User: The target is a DUF4369 domain-containing protein from Sphingobacterium.

Target sequence: MKSNYFILLFLLITISTTGGIYGQVRVVEKAEREIYRSGKNTAYEIGSFELKNGQRKIYFRDCNEKENKLSFGEVILQSQQDFDYLYTVITDGFNQKVDLPIKIDLGDSYLFLHYDKVIGATILQIGHAYKNTPYKKMLSTTLSKKDINKLFEK

Starting minibinder: QNFNYTEEELKELMEESDSEHVIQVLEQMLMRLEARGGSPEDRRMARLVRRVLRFMRSRRFFRNQ

Predicted starting complex, target first:
Amino acid sequence: MKSNYFILLFLLITISTTGGIYGQVRVVEKAEREIYRSGKNTAYEIGSFELKNGQRKIYFRDCNEKENKLSFGEVILQSQQDFDYLYTVITDGFNQKVDLPIKIDLGDSYLFLHYDKVIGATILQIGHAYKNTPYKKMLSTTLSKKDINKLFEK
Amino acid sequence: QNFNYTEEELKELMEESDSEHVIQVLEQMLMRLEARGGSPEDRRMARLVRRVLRFMRSRRFFRNQ
Repeated sequence: MKSNYFILLFLLITISTTGGIYGQVRVVEKAEREIYRSGKNTAYEIGSFELKNGQRKIYFRDCNEKENKLSFGEVILQSQQDFDYLYTVITDGFNQKVDLPIKIDLGDSYLFLHYDKVIGATILQIGHAYKNTPYKKMLSTTLSKKDINKLFEK
Repeated sequence: QNFNYTEEELKELMEESDSEHVIQVLEQMLMRLEARGGSPEDRRMARLVRRVLRFMRSRRFFRNQ
């Protein structure tokens, strides 16, 4: 009874400790993982998330409102590959002279890339509009290349 | 941090920093420039900083898209 029970109890404790990973209250994974967020609760708010189905989300507060209506543009990319491709399109625009907005077809909506220069530095505004309501175009705050790298986890 | 940036140093700041940091630096720089009593050089730099801040905080209405 003596040392044999102690060995069996110790083995049961060891097994329970290993199995404790499975026997604990299971932490439910978040539906979204925050990649980046800037300007929370301000007119400059913008961020990105990883969704549980492998989709990526970019959201931004609309700076194009006339009457301080609180609204957000939201862009869903179906995969990490689409997200990474969008990153390359955006960063290529920073390296080129872009006179007109780059327009990207997302299926039911358009994404617009508006580049400009301030004191020789290139900046970007992202626009979004659904195809059925093109007059409701939403514009982000101005973004540097550094902001883009953070939004895309680069 | 030194808030007496040249125009080239401001360009580098904008290229190498996120927009939230740039705005914070420019706001502090503007406050110090306005407190210094406005030499012609200070007034020129303050106008440049205000222009950059306005552009970075701009609410643009996009009309031709």

All structures and binding effects here are model predictions, so experiments might show something different.

The first candidate makes L10F in the binder's first helix and Q65M at its tail. What happens?

Advisor: Neither original residue has a definable partner, because the starting design has no reliable docking position. The calculation disfavors the pair. The candidate cannot be placed either, so contacts offer no explanation, and the starting design remains the baseline.

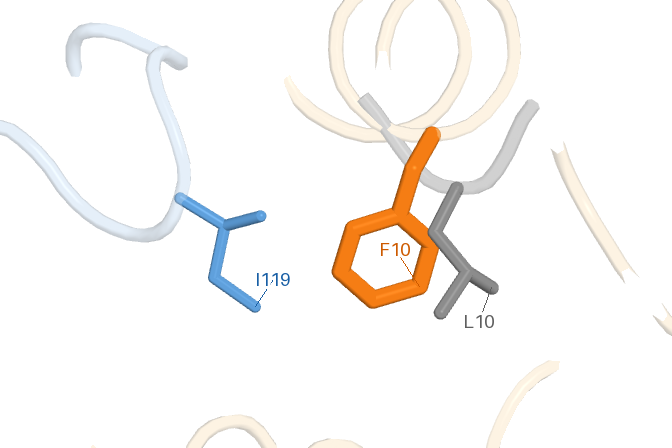
Binder mutation L10F near target I119, with the old side chain in gray, the new one in orange and target residues in blue. Only one of the repeated predictions is pictured each time, with dashes for its possible hydrogen bonds; the text counts only contacts that most of the models share.

User: What about F55L and M56F, in the third helix?

Advisor: These residues also start without known partners. Together the mutations are expected to enhance affinity greatly, and both enter the baseline. The binder now docks convincingly: L55 rests against target V118 and I123, its backbone hydrogen-bonding to target T142, while F56 lies against I123 and T142. The new shapes probably suit this largely nonpolar patch, though their contributions cannot be separated here.

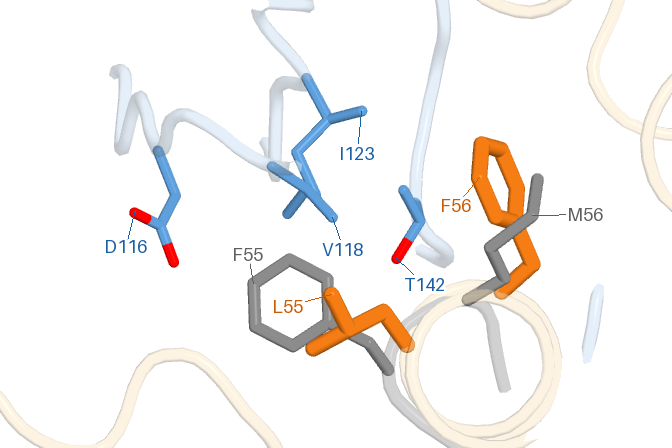
F55L and F56's mutation from methionine, beside target D116, V118, I123 and T142.

User: And F56Q with F62M?

Advisor: F56 covers target I123 and T142, and F62, in the binder's closing loop, touches target D116, I123 and Q125. The calculation strongly disfavors this candidate. No dependable binding arrangement survives. Trading an aromatic ring for a polar amide at 56 plausibly undermines the nonpolar contact, although F62M may contribute.

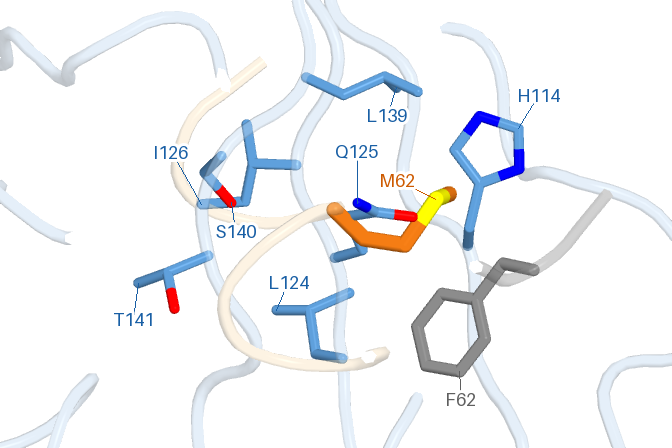
F62M, laid onto the baseline pose, near target H114, Q125 and L139.

User: How do K11Y and Q65Y fare?

Advisor: K11, in the first helix, lies against target G120 and A121, while Q65 only grazes target H114. The pair is expected to reduce affinity. Y11 keeps the same partners, and Y65 hydrogen-bonds to the backbone of target D99 and touches L100 and P101. These contacts do not explain the decline, but they show that extra interactions at the tail need not improve a design.

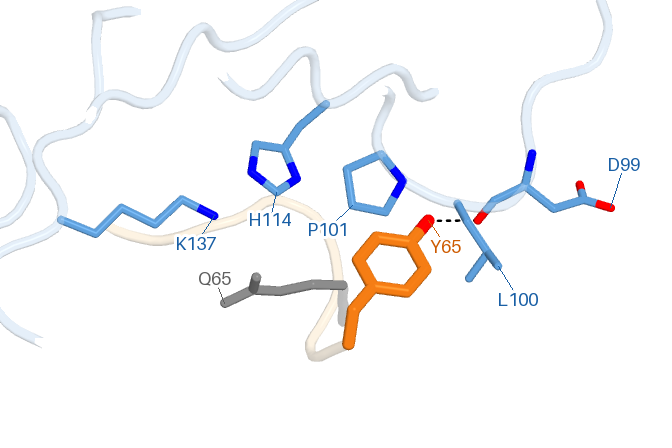
Q65Y with target D99, L100, P101, H114 and K137.

User: What if the binder takes D18E and R60I?

Advisor: D18, in the loop after the first helix, forms a salt bridge with target K150, touches K146 and sits near the like-charged D147. R60 merely brushes target C63 and N64. The calculation disfavors the combination. E18 keeps the salt bridge and hydrogen-bonds to target Y36, but leaves K146, and I60 has no lasting partner. The shorter aspartate may fit better beside the two lysines, or losing R60 may matter.

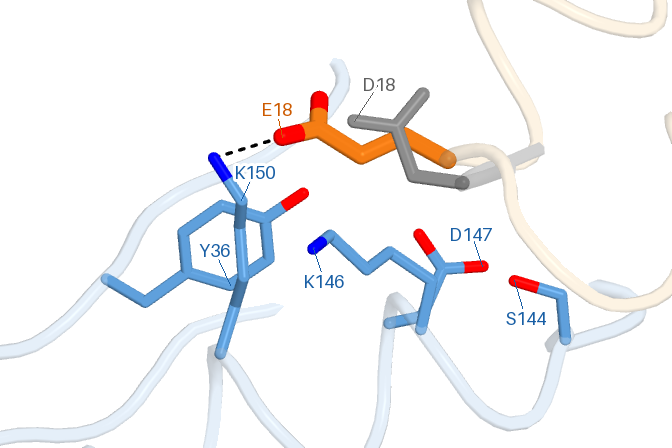
D18E among target Y36, S144, K146, D147 and K150.

User: What comes of L55F with R59E?

Advisor: L55 contacts target V118, I123 and T142. R59, in the closing loop, hydrogen-bonds to the backbone of target E65 and touches E67. Expected affinity is essentially unchanged, so the baseline stays. F55 preserves leucine's contacts, E59 disengages, and binder V52 picks up target I119. Position 55 apparently accepts either hydrophobic residue, hinting that M56F drove the earlier gain.

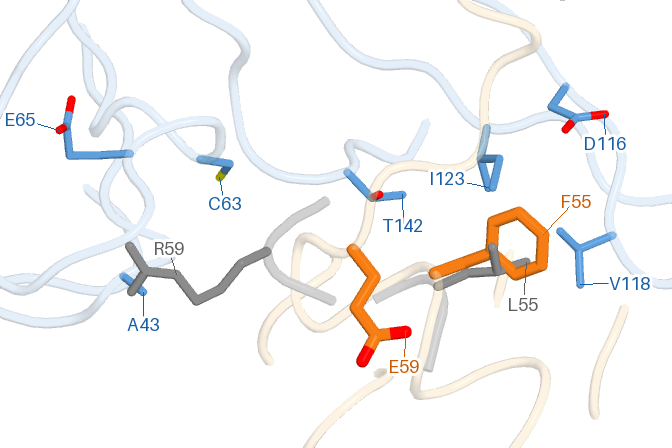
L55F and R59E near target E65, V118, I123 and T142.

User: Suppose we combine S17E and E20L.

Advisor: The backbone of loop residue S17 hydrogen-bonds to target S144. E20, in the second helix, hydrogen-bonds to target S38 and the backbone of G39. A large reduction in affinity is expected. E17 retains the backbone bond and adds a salt bridge to target K146, but L20 only skims S38, G39 and Y44. Elsewhere, binder S19, I23 and V52 gain contacts while L10 loses target I119. The likeliest cost is that leucine's side chain cannot replace glutamate's hydrogen bonds.

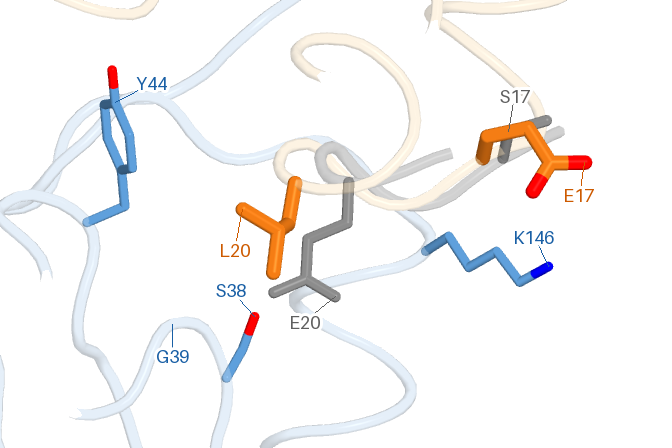
S17E and E20L with target S38, G39, Y44 and K146.

User: How about S17Y and F56N?

Advisor: S17 makes its backbone bond to target S144, and F56 sits against target I123 and T142. This pairing is heavily disfavored by the calculation, and the binder no longer docks reliably. A polar amide at 56 again accompanies that loss, suggesting a need for hydrophobic bulk, though tyrosine could also crowd the loop at 17.

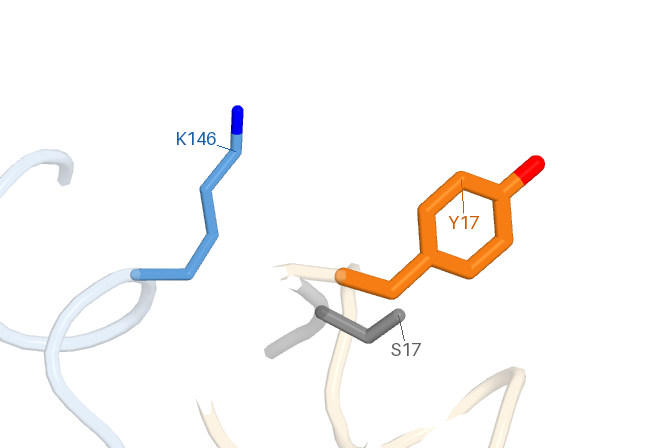
S17Y, laid onto the baseline pose, near target K146.

User: What do S17N and S58G do?

Advisor: S17 bonds to target S144 through its backbone, whereas S58, just past the third helix, has no consistent partner. The calculation favors this candidate, which becomes the baseline. N17 keeps the S144 bond, and the G58 backbone hydrogen-bonds to target T141. Binder E7, E20 and I23 also settle against target I119, S38 and Y44, respectively. Glycine's flexibility may let the chain turn toward T141, but neither mutation is tested alone.

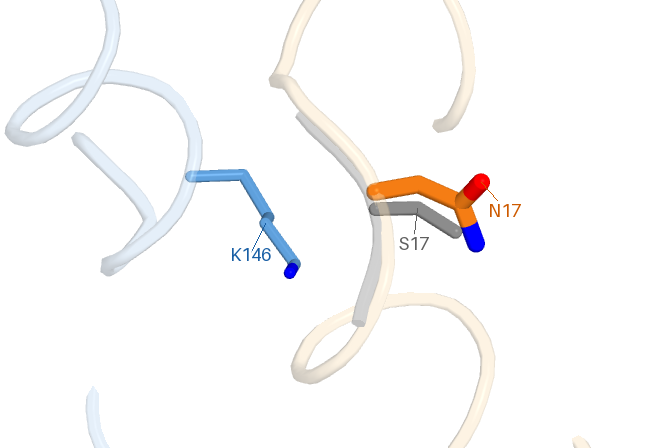
S17N beside target K146.

User: And M14F with G58L?

Advisor: M14, in the first helix, nestles against target V118, I119 and A121, and G58 makes the backbone bond to target T141. Affinity is expected to fall sharply. The candidate has no trustworthy placement. A rigid ring may not fit where flexible methionine does, or leucine may obstruct the turn that glycine permits.

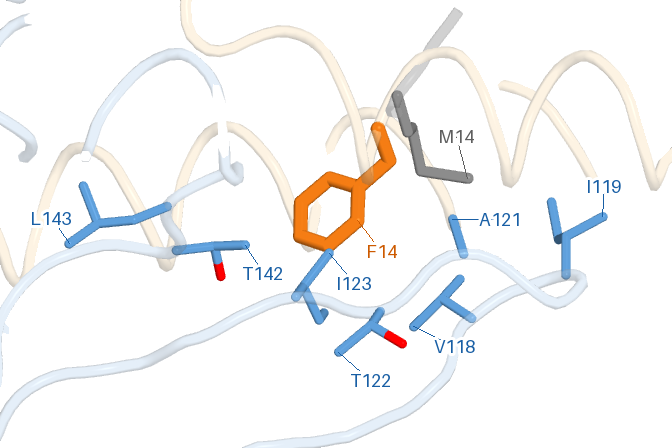
M14F, laid onto the baseline pose, near target V118, I119, A121 and I123.

User: What is the prediction for R51Y and F62V?

Advisor: R51, in the third helix, makes no persistent target contact, while F62 now lies against target H114, Q125 and L139. The mutations are expected to enhance affinity, and both are carried forward. Y51 leans on target V118, V62 just grazes L139, and binder S19 gains a hydrogen bond to target S38. Tyrosine may extend the nonpolar contact around V118, and the ring at 62 seems dispensable, though the credit cannot be divided.

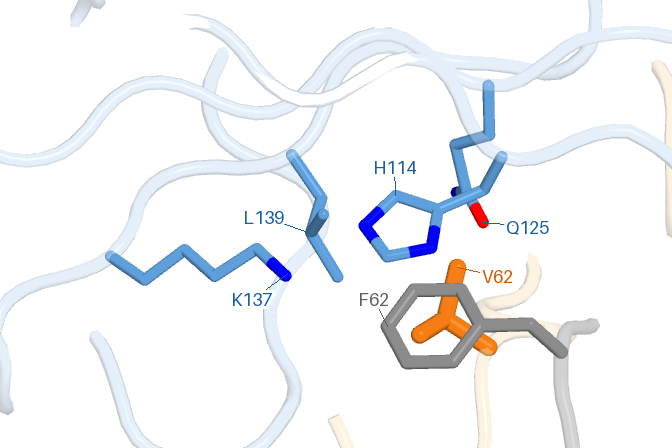
F62V with target H114, Q125, K137 and L139.

User: What happens with K11R and E15F?

Advisor: Both are in the first helix, where K11 touches target G120 and A121, and E15 touches A121. The calculation disfavors them by a wide margin, and the docking becomes uncertain. Arginine preserves the charge at 11, so the bulky, uncharged phenylalanine is the more natural suspect, though this pair alone cannot establish that.

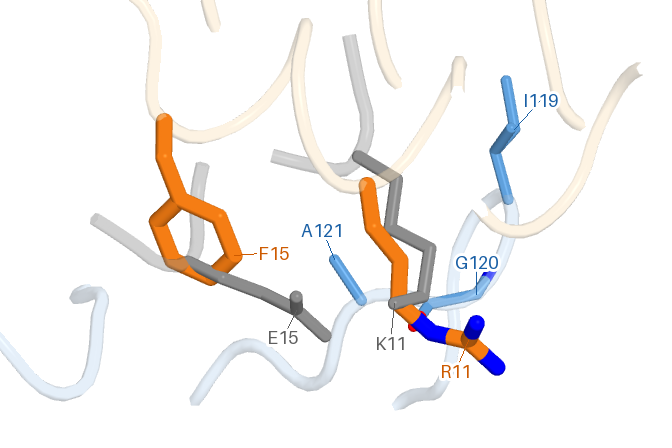
K11R and E15F beside target I119, G120 and A121.

User: And K11R paired with E7Q?

Advisor: K11 meets target G120 and A121, and E7, a helical turn earlier, meets target I119. The calculation has no real preference, so the baseline is kept. Q7 stays against I119, while R11 reaches I119 as well as G120 and A121. Position 7 seems not to need its charge, and arginine's acceptance here points further toward E15F as the previous candidate's problem.

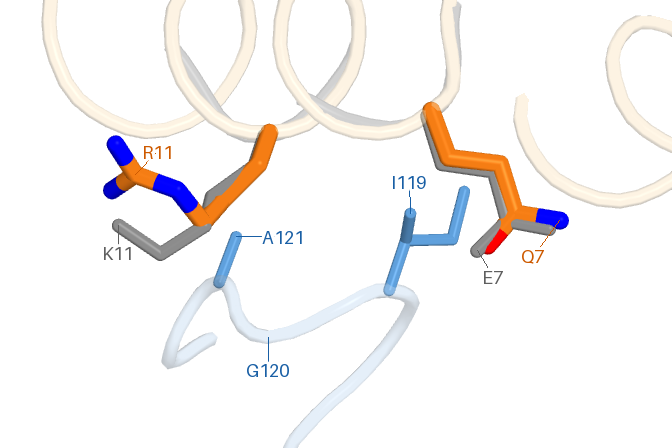
K11R and E7Q beside target I119, G120 and A121.

User: How does the binder respond to S19A and L55D?

Advisor: S19, at the start of the second helix, hydrogen-bonds to target S38 and D147, engaging D147 through its backbone too. L55 contacts target V118 and T142, with a backbone bond to the latter. These mutations are expected to reduce affinity drastically. No credible docked arrangement remains. Alanine removes the bonding hydroxyl, and aspartate brings a charge to a nonpolar patch, so either could be responsible.

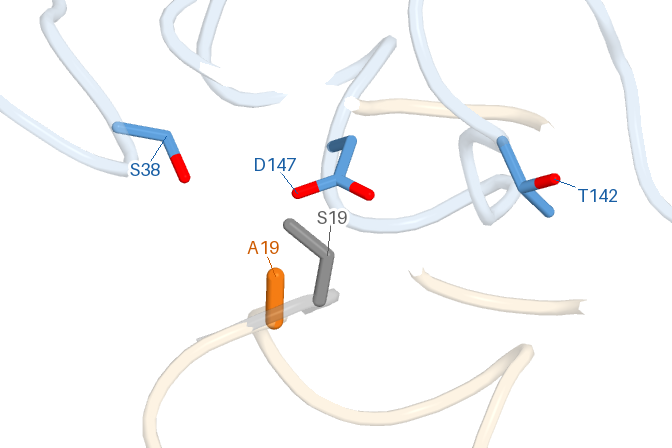
S19A, laid onto the baseline pose, with target S38, T142 and D147.

User: What about E9D and R36Y?

Advisor: Neither binder E9, in the first helix, nor R36, in the second, has a regular partner on the target. Little change in affinity is expected, and neither mutation is kept. The replacements also stay clear of the target, which probably explains the neutral result. Binder S19 loses its bond to target S38, suggesting that this particular bond is not essential.

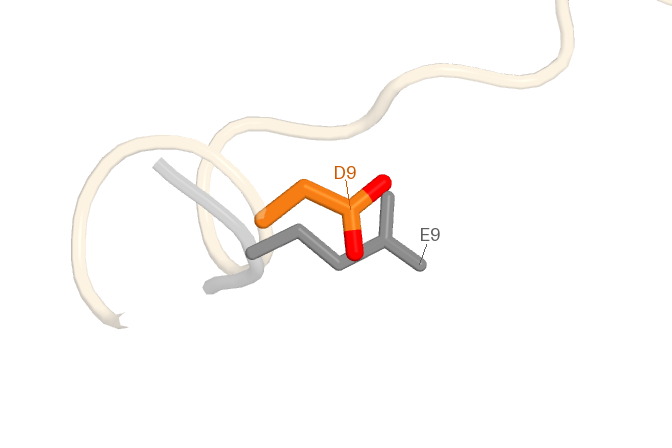
E9D, with no target residue close enough to be drawn.

User: And E12K with F61P?

Advisor: E12, in the first helix, and F61, in the closing loop, both lack sustained target contacts. The calculation rates the candidate about level with the baseline, which stands. K12 remains unengaged, and P61 only brushes target Q125. Both positions probably tolerate substantial changes because they contribute little to the interface.

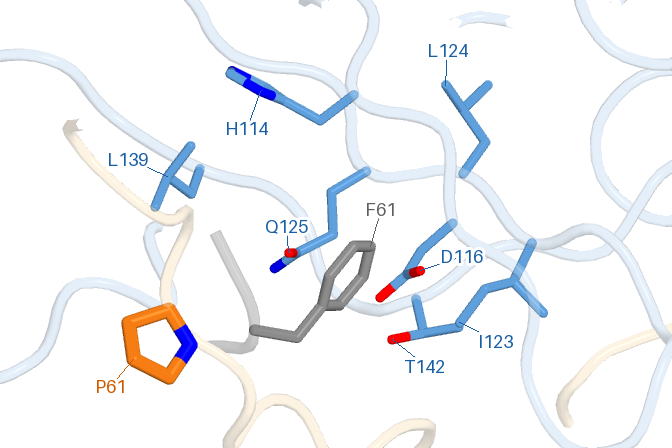
F61P near target H114, I123, Q125 and L139.

User: Which design comes out best, and what does this target want from a binder?

Advisor: The best design carries S17N, R51Y, F55L, M56F, S58G and F62V. It has a confidently modelled interface and is expected to bind far better than the start.

Final sequence: QNFNYTEEELKELMEENDSEHVIQVLEQMLMRLEARGGSPEDRRMARLVRYVLRLFRGRRFVRNQ

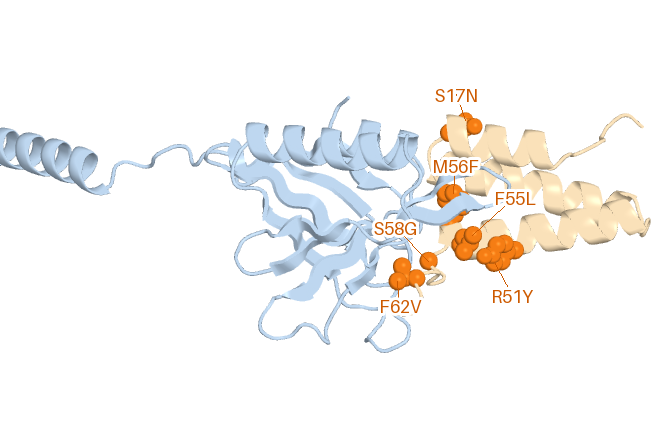
The final complex, with the target in pale blue, the binder in pale orange and side chains that differ from the start as orange spheres.

Since mutations come in pairs, preferences at single positions are inferences. The predictions favor nonpolar coverage of target V118, I119 and A121, supplied by binder L10, M14, L48, Y51 and L55, with E7, K11 and E15 alongside. Position 55 accepts leucine or phenylalanine, and 56 appears to want phenylalanine against target T142. The backbones of binder L55, F56 and G58 hydrogen-bond to target T141 or T142, with glycine apparently suiting the turn.

The neighboring polar region favors hydrogen bonds and complementary charge: binder N17's backbone to target S144, D18 to target K150, S19 to target D147 and S38, and E20 to the backbone of target G39. Binder I23 and R57 rest against target Y44.

The predictions argue against polar amides at binder position 56, aspartate at 55, phenylalanine at 14 or 15, leucine at 58, and stripping the polar groups from 19 or 20. Binder positions 9, 12, 36 and 61 appear to leave room for variation.